Client: What is the target, and where does the binder sit?

Consultant: It is a thioesterase from Phycisphaerae. The site spans strands and loops, where hydrophobic side chains lie among many positively charged ones. Every structure and binding outcome here is a computational prediction, untested at the bench.

Client: The target sequence is: MDKLCIKPIQDTIPLDGVPHNAPFQCAITVQEHQTSKEVNHINNIEYLRWVDKGSQLHCDACGWTRDTLLLNNVMWFVARHEIDYRAEATSKDTLLLTTWVDDIRRVKSWRTTQIHTLNTDATKKPRLICQCKTLWVLVDLETRRPTSVPTEMGTALQPLQQPRLVHP

The starting design, a 79-residue minibinder, is: MSEREKRAHELEDLVFDRDDQIDDALEENGGDVNTPEAQELYRELKRYHNEFIEIAPDILSESIETISMLVEAVEELFN

Modelled complex:
């Protein structure tokens, strides 16, 4: 198991406030080193680490792994994170990461990621503790310049907004 | 936060806003970069980007690089 202890789940857990009908979800197991010793609160930097890994795992599941990206001489780079810390959580909480692509526009893609605590009482709904919006730019590794997202990649990522193609 | 830092953050937001507005305009007009709206948005994007580069401190150098990558992508559409 890697240091982040985050794994995709097979069966989607329904959540309020998720507009995508088939979002990608991961279970997170909080590790002791990811919390403050004094108050057992999850360190804020860990949320971004889970956001990044969740995005990678989603792309992997769609067939666009790091190796596949490298074979195509491209890579995704983060241009911006907008993160809201909505509530505190501890290592005793069970965490669910939910992520989806909002849109793909030319060379860029906005992605939304939400992290919830799950209630041990299944009759109670999950609580949103963190939301992040991330702007990704696809870069050609040879030229080091932004490049258009291929149609097959955009389709595989299943964005909420259908990919918009600017005519040549 | 100093006034320079506040302006740098404001300029960053303005660049991202204009980038989104350019995408909106081009989607509505079928990719025509030569409309008055698209040209004005592009001119504003370039102006805010240039101002951001001039005032951003060295500690924001990574942010400058990623923002400049976005502006380059827009330049390729307009040039």

How do they meet?

Consultant: The binder's helix 1 offers acidic side chains to target R80, R105 and K108. Its helix 3 rests against target A79, V107, V137 and P146 and forms salt bridges with R145.

Client: The first candidate carries E12M, F16D and D23M, all in helix 1. What happens?

Consultant: Originally, E12 grazes target R80, F16 lies against R80 and L135, and D23 touches R105 while pairing with K108. Predicted binding is stronger with the mutations, so this becomes the current lead. M12 now rests on target R80 and M23 on R105. D16 forms a salt bridge with K108 and hydrogen bonds with K108 and W110. An acid probably suits that spot, though no mutation can be credited separately.

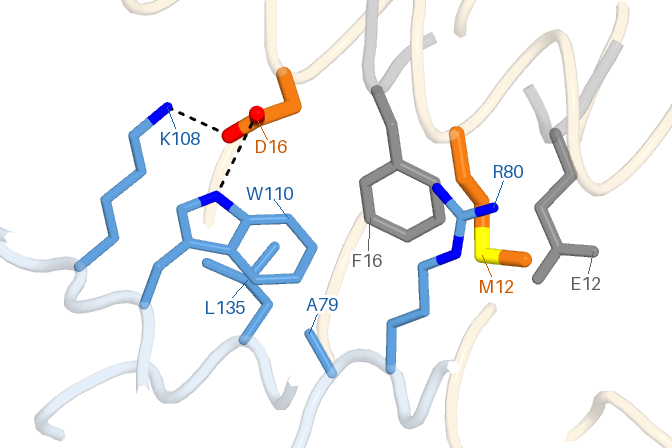
F16D and E12M are shown near target R80, K108, W110 and L135, with old side chains gray, new ones orange and target residues blue. Throughout, dashed lines are the polar contacts of just the one model drawn; the discussion ignores those that don't recur across predictions.

Client: What about adding D24S?

Consultant: Binder D24, in helix 1, makes a salt bridge with target R105. The candidate underperforms in silico and is set aside. Serine hydrogen-bonds to target R164, but the salt bridge goes, as does binder M23's contact with R105. The new bond apparently cannot repay those losses.

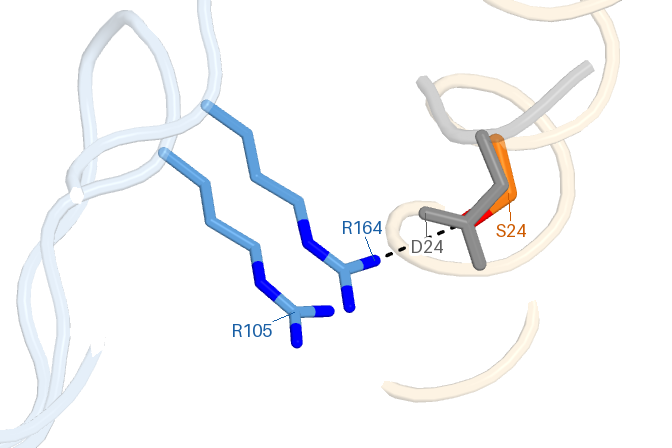
D24S is shown with target R105 and R164.

Client: And I22V?

Consultant: I22, also in helix 1, has no lasting contact with the target. Predicted binding is essentially unchanged, and the current lead stays. Valine makes no steady contact either, which probably explains why shortening the side chain matters little.

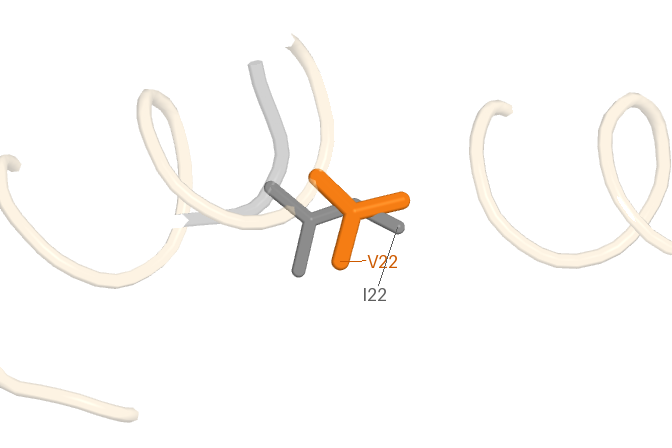
I22V is shown with no target residue near enough to draw.

Client: How does D19W fare together with D24S?

Consultant: These helix 1 aspartates form salt bridges, D19 with target K108 and D24 with R105. The pair of mutations is expected to enhance affinity, and both enter the current lead. W19 lies against target V107 and K108, and S24 hydrogen-bonds to R106. Binder E27 gains a salt bridge with R106 and M69 reaches F77 and V139, although D16 loses touch with W110. Since D24S alone is unfavorable, tryptophan likely drives the gain, perhaps by covering valine and the hydrocarbon stem of lysine.

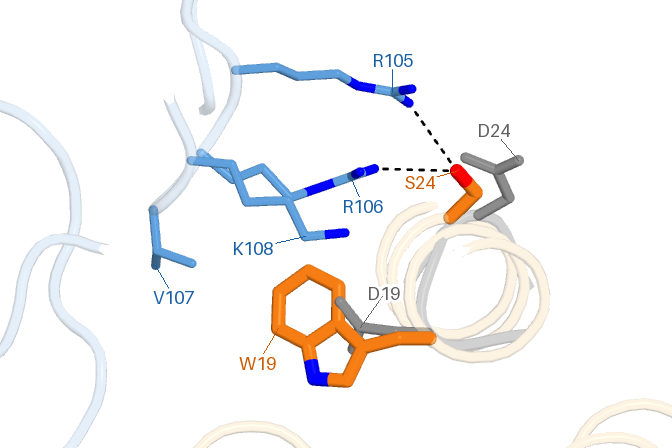
D19W and D24S appear with target R105, R106, V107 and K108, the old binder overlaid on the new pose.

Client: In helix 3, what do L70E and E76A do?

Consultant: L70 nestles against target V137 and P146, while E76 lies along R145 in a salt bridge. Predicted binding is far weaker, so neither is kept. No reliable bound arrangement emerges, leaving the new contacts unknown. Burying a charge among hydrophobic residues and removing a salt bridge could both contribute.

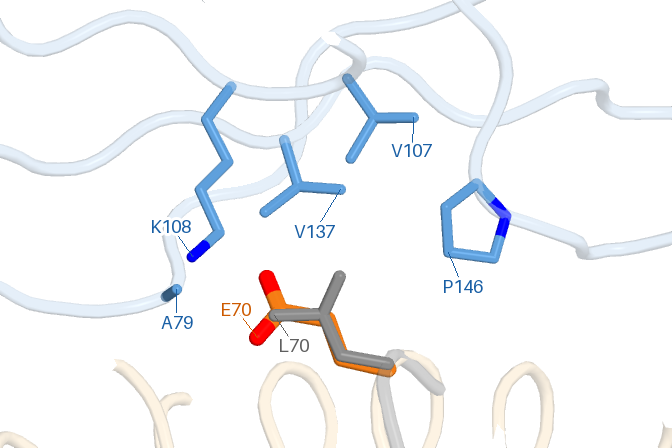
L70E appears near target V107, V137 and P146, with the variant overlaid on the earlier pose.

Client: Suppose E76A comes with M69A instead?

Consultant: M69, in helix 3, touches target F77, V139 and P146, and E76 pairs with R145. This candidate is greatly inferior by the score and is dropped. A69 retains only P146, A76 has no stable partner, and binder T66 loses contact with F77. Alanine is probably too short to fill either role, but the two costs cannot be separated.

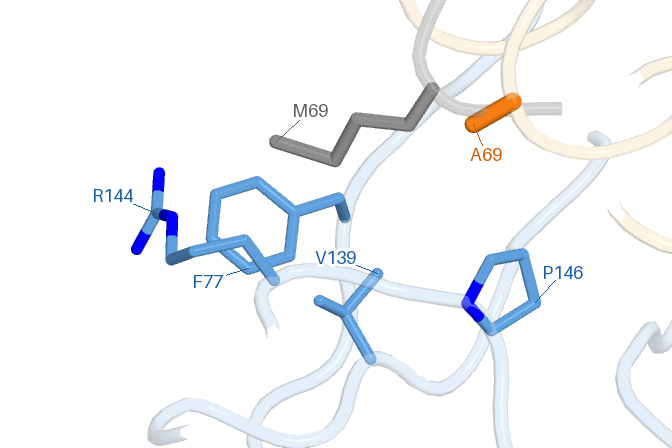
M69A is shown with target F77, V139, R144 and P146.

Client: What comes of I22V with M23E?

Consultant: I22 still lacks a steady partner, while M23 now leans on target R106. The combination is predicted to boost binding and becomes the current lead. E23 forms a salt bridge with R106 and a hydrogen bond with H167, and V22 stays unengaged. Binder D16 regains target W110, though S24 and E27 lose their bonds to R106. Given I22V's earlier neutral result, glutamate is the likely cause, matching the arginine's charge as methionine cannot.

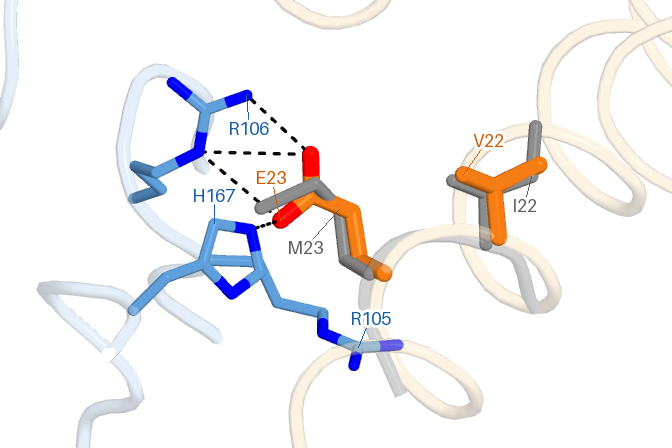
M23E and I22V appear with target R105, R106 and H167, the old binder overlaid on the new pose.

Client: How about E76F by itself?

Consultant: Binder E76 still rests against target R145 and pairs with its charge. The mutation is expected to reduce affinity, so glutamate stays. Phenylalanine only brushes R145. Aromatic rings can stack on arginine, but here that seems no substitute for the salt bridge.

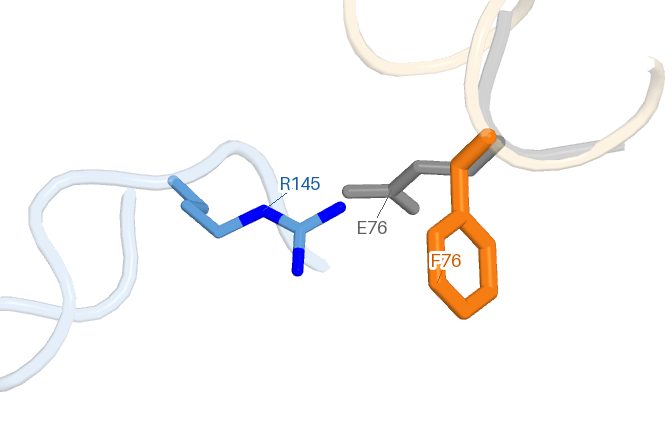
E76F is shown beside target R145.

Client: And T66Y?

Consultant: T66, in helix 3, contacts target V78, A79 and V137. The candidate outperforms the current lead in silico and takes its place. Y66 sits against target F77 and A79, suggesting that a broad aromatic ring fits this hydrophobic surface better than a small threonine.

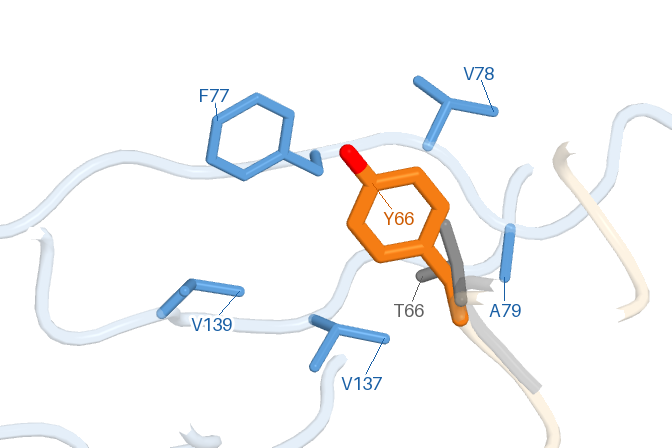
T66Y is shown with target F77, V78, A79 and V137.

Client: What happens with D13H and L26E in helix 1?

Consultant: D13 makes a salt bridge with target R80 but sits near the like-charged E82, and L26 touches H167. Together the mutations are predicted to diminish binding sharply, and they are discarded. The binder cannot be placed with confidence. Losing the salt bridge or the leucine contact may outweigh any relief from repulsion.

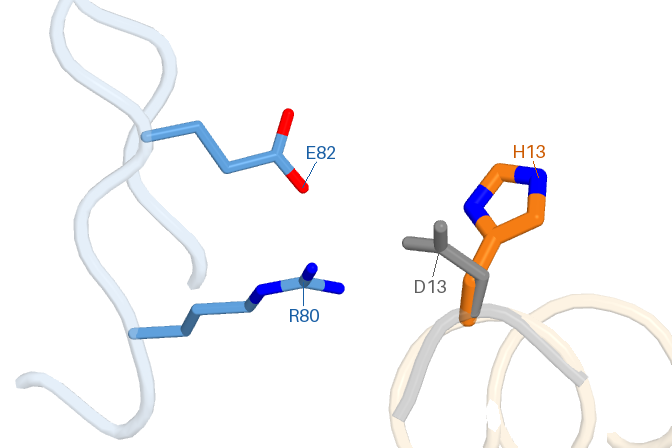
D13H appears near target R80 and E82, with the variant superimposed on the earlier pose.

Client: What of M12R, D13Q and I67G?

Consultant: M12 and D13 both engage target R80, while I67, in helix 3, skims A79. This candidate underperforms badly in silico, leaving the current lead in place. Its position on the target is too uncertain to read contacts from. Plausibly, adding a positive charge and removing a negative one disfavors the approach to R80, while glycine may loosen the helix.

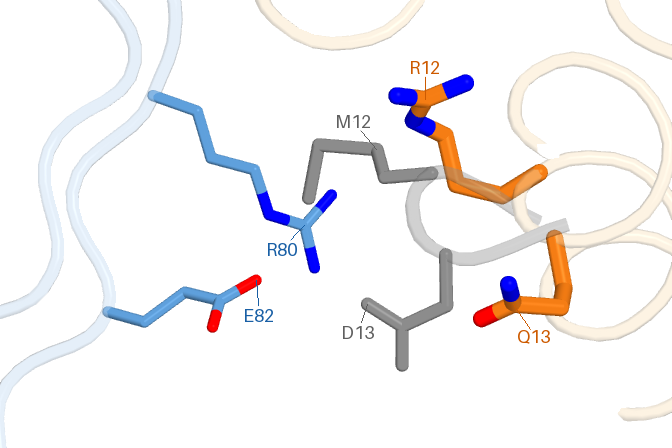
M12R and D13Q are shown with target R80 and E82.

Client: How do D20N, E27I and E76R fare?

Consultant: Each replaces a paired acid. D20 bridges to target R105 and K108, E27 bridges to R105 and touches R164, and E76 pairs with R145. Predicted binding is weaker, and none is retained. N20 still touches R105 and hydrogen-bonds to K108, I27 meets R164 and V166, and R76 puts a positive charge against R145. Binder E23 also switches from target R106 to R105. Poorer charge matching is the likely shared cost.

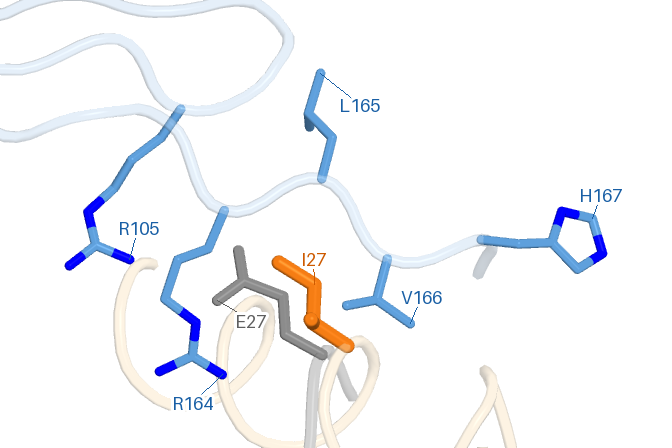
E27I is shown with target R105, R164 and V166.

Client: And M12E, S63I and E76Y?

Consultant: M12 lies on target R80, S63 in helix 3 hydrogen-bonds to the backbone of A79, and E76 pairs with R145. By the score, this candidate is far inferior, so it goes no further. No trustworthy pose is available to explain it. Isoleucine's side chain cannot make serine's hydrogen bond, nor tyrosine a salt bridge, so either loss may matter.

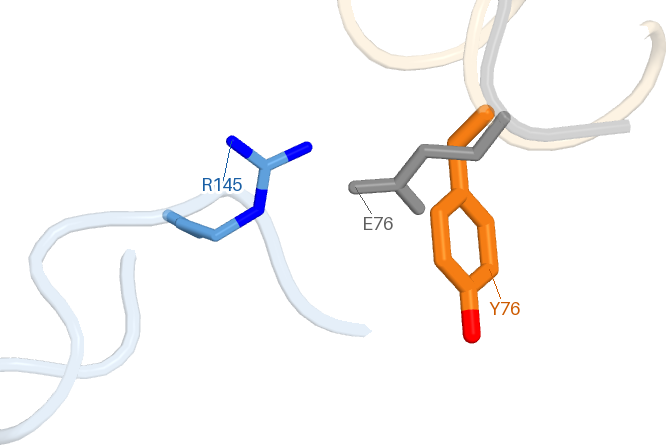
E76Y appears beside target R145, with the variant overlaid on the earlier pose.

Client: What about D16S with E27D?

Consultant: D16 pairs with target K108 and hydrogen-bonds to W110, while E27 reaches R105 and R164. These mutations are expected to reduce affinity greatly, and the current lead stands. S16 makes only glancing contact with W110, as does D27 with R105 and the loop from R164 to H167. Lost charge at position 16 and shorter reach at 27 may both contribute.

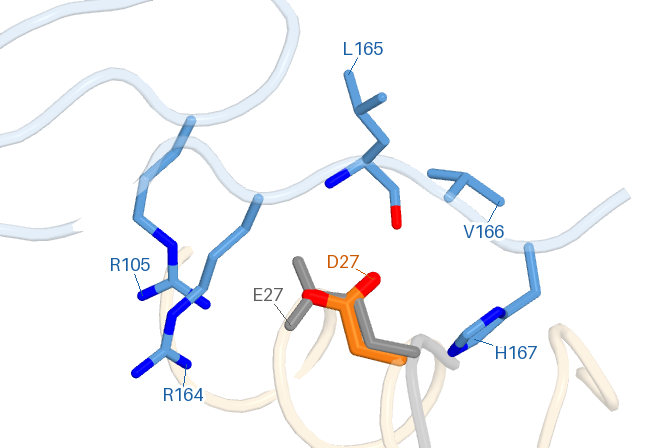
E27D is shown with target R105 and the loop from R164 to H167.

Client: What do L70E and E72N do together?

Consultant: In helix 3, L70 now sits among target K108, L135 and V137, and E72 forms a salt bridge with R145. Predicted binding is much weaker, so both are rejected. The bound arrangement is unresolved, as with the other L70E candidate. That suggests this largely hydrophobic spot tolerates charge poorly, although L70E never appears alone.

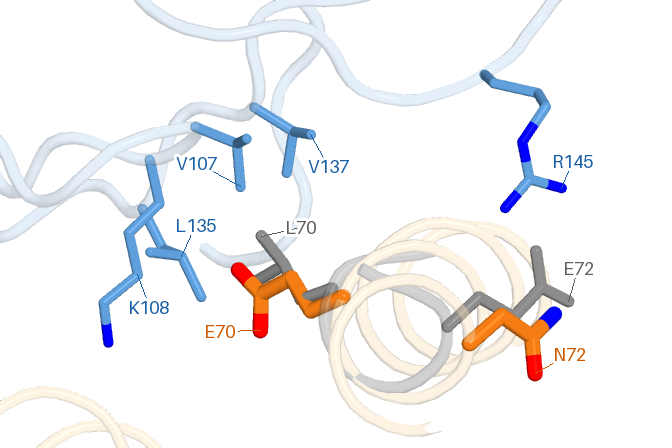
L70E and E72N appear with target K108, L135, V137 and R145, the variant superimposed on the earlier pose.

Client: Which design is best overall?

Consultant: The T66Y candidate, whose predicted binding is far stronger than the starting design's and whose interface is confidently modelled. Relative to the start, it carries E12M, F16D, D19W, I22V, D23E, D24S and T66Y.

Its sequence is: MSEREKRAHELMDLVDDRWDQVESALEENGGDVNTPEAQELYRELKRYHNEFIEIAPDILSESIEYISMLVEAVEELFN

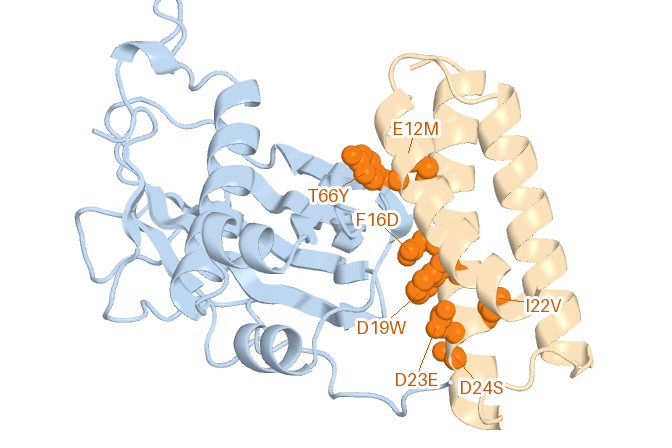
The final complex is shown with the target pale blue, the binder pale orange and side chains that differ from the start as orange spheres.

Client: So what does this target want from a binder?

Consultant: The predictions favor acids that reach its positive side chains. On helix 1, binder D13 meets target R80, D16 meets K108 and W110, D20 meets R105 and K108, E23 meets R106, and E27 meets R105. On helix 3, E72 and E76 meet R145.

They also favor substantial hydrophobic or aromatic side chains alongside those acids: binder W19 over target V107 and K108, Y66 on F77 and A79, M69 on P146, and L70 against L135 and V137. Binder S63 adds a small polar partner for the target backbone, while position 22 accepts isoleucine or valine.

They argue against removing or reversing the charge at position 76, putting charge at 70, shrinking 69, or neutralizing or shortening the paired acids of helix 1, though much of that evidence comes from combined mutations. A salt bridge can still be worth trading when, as at position 19, a large ring finds a nonpolar surface to cover.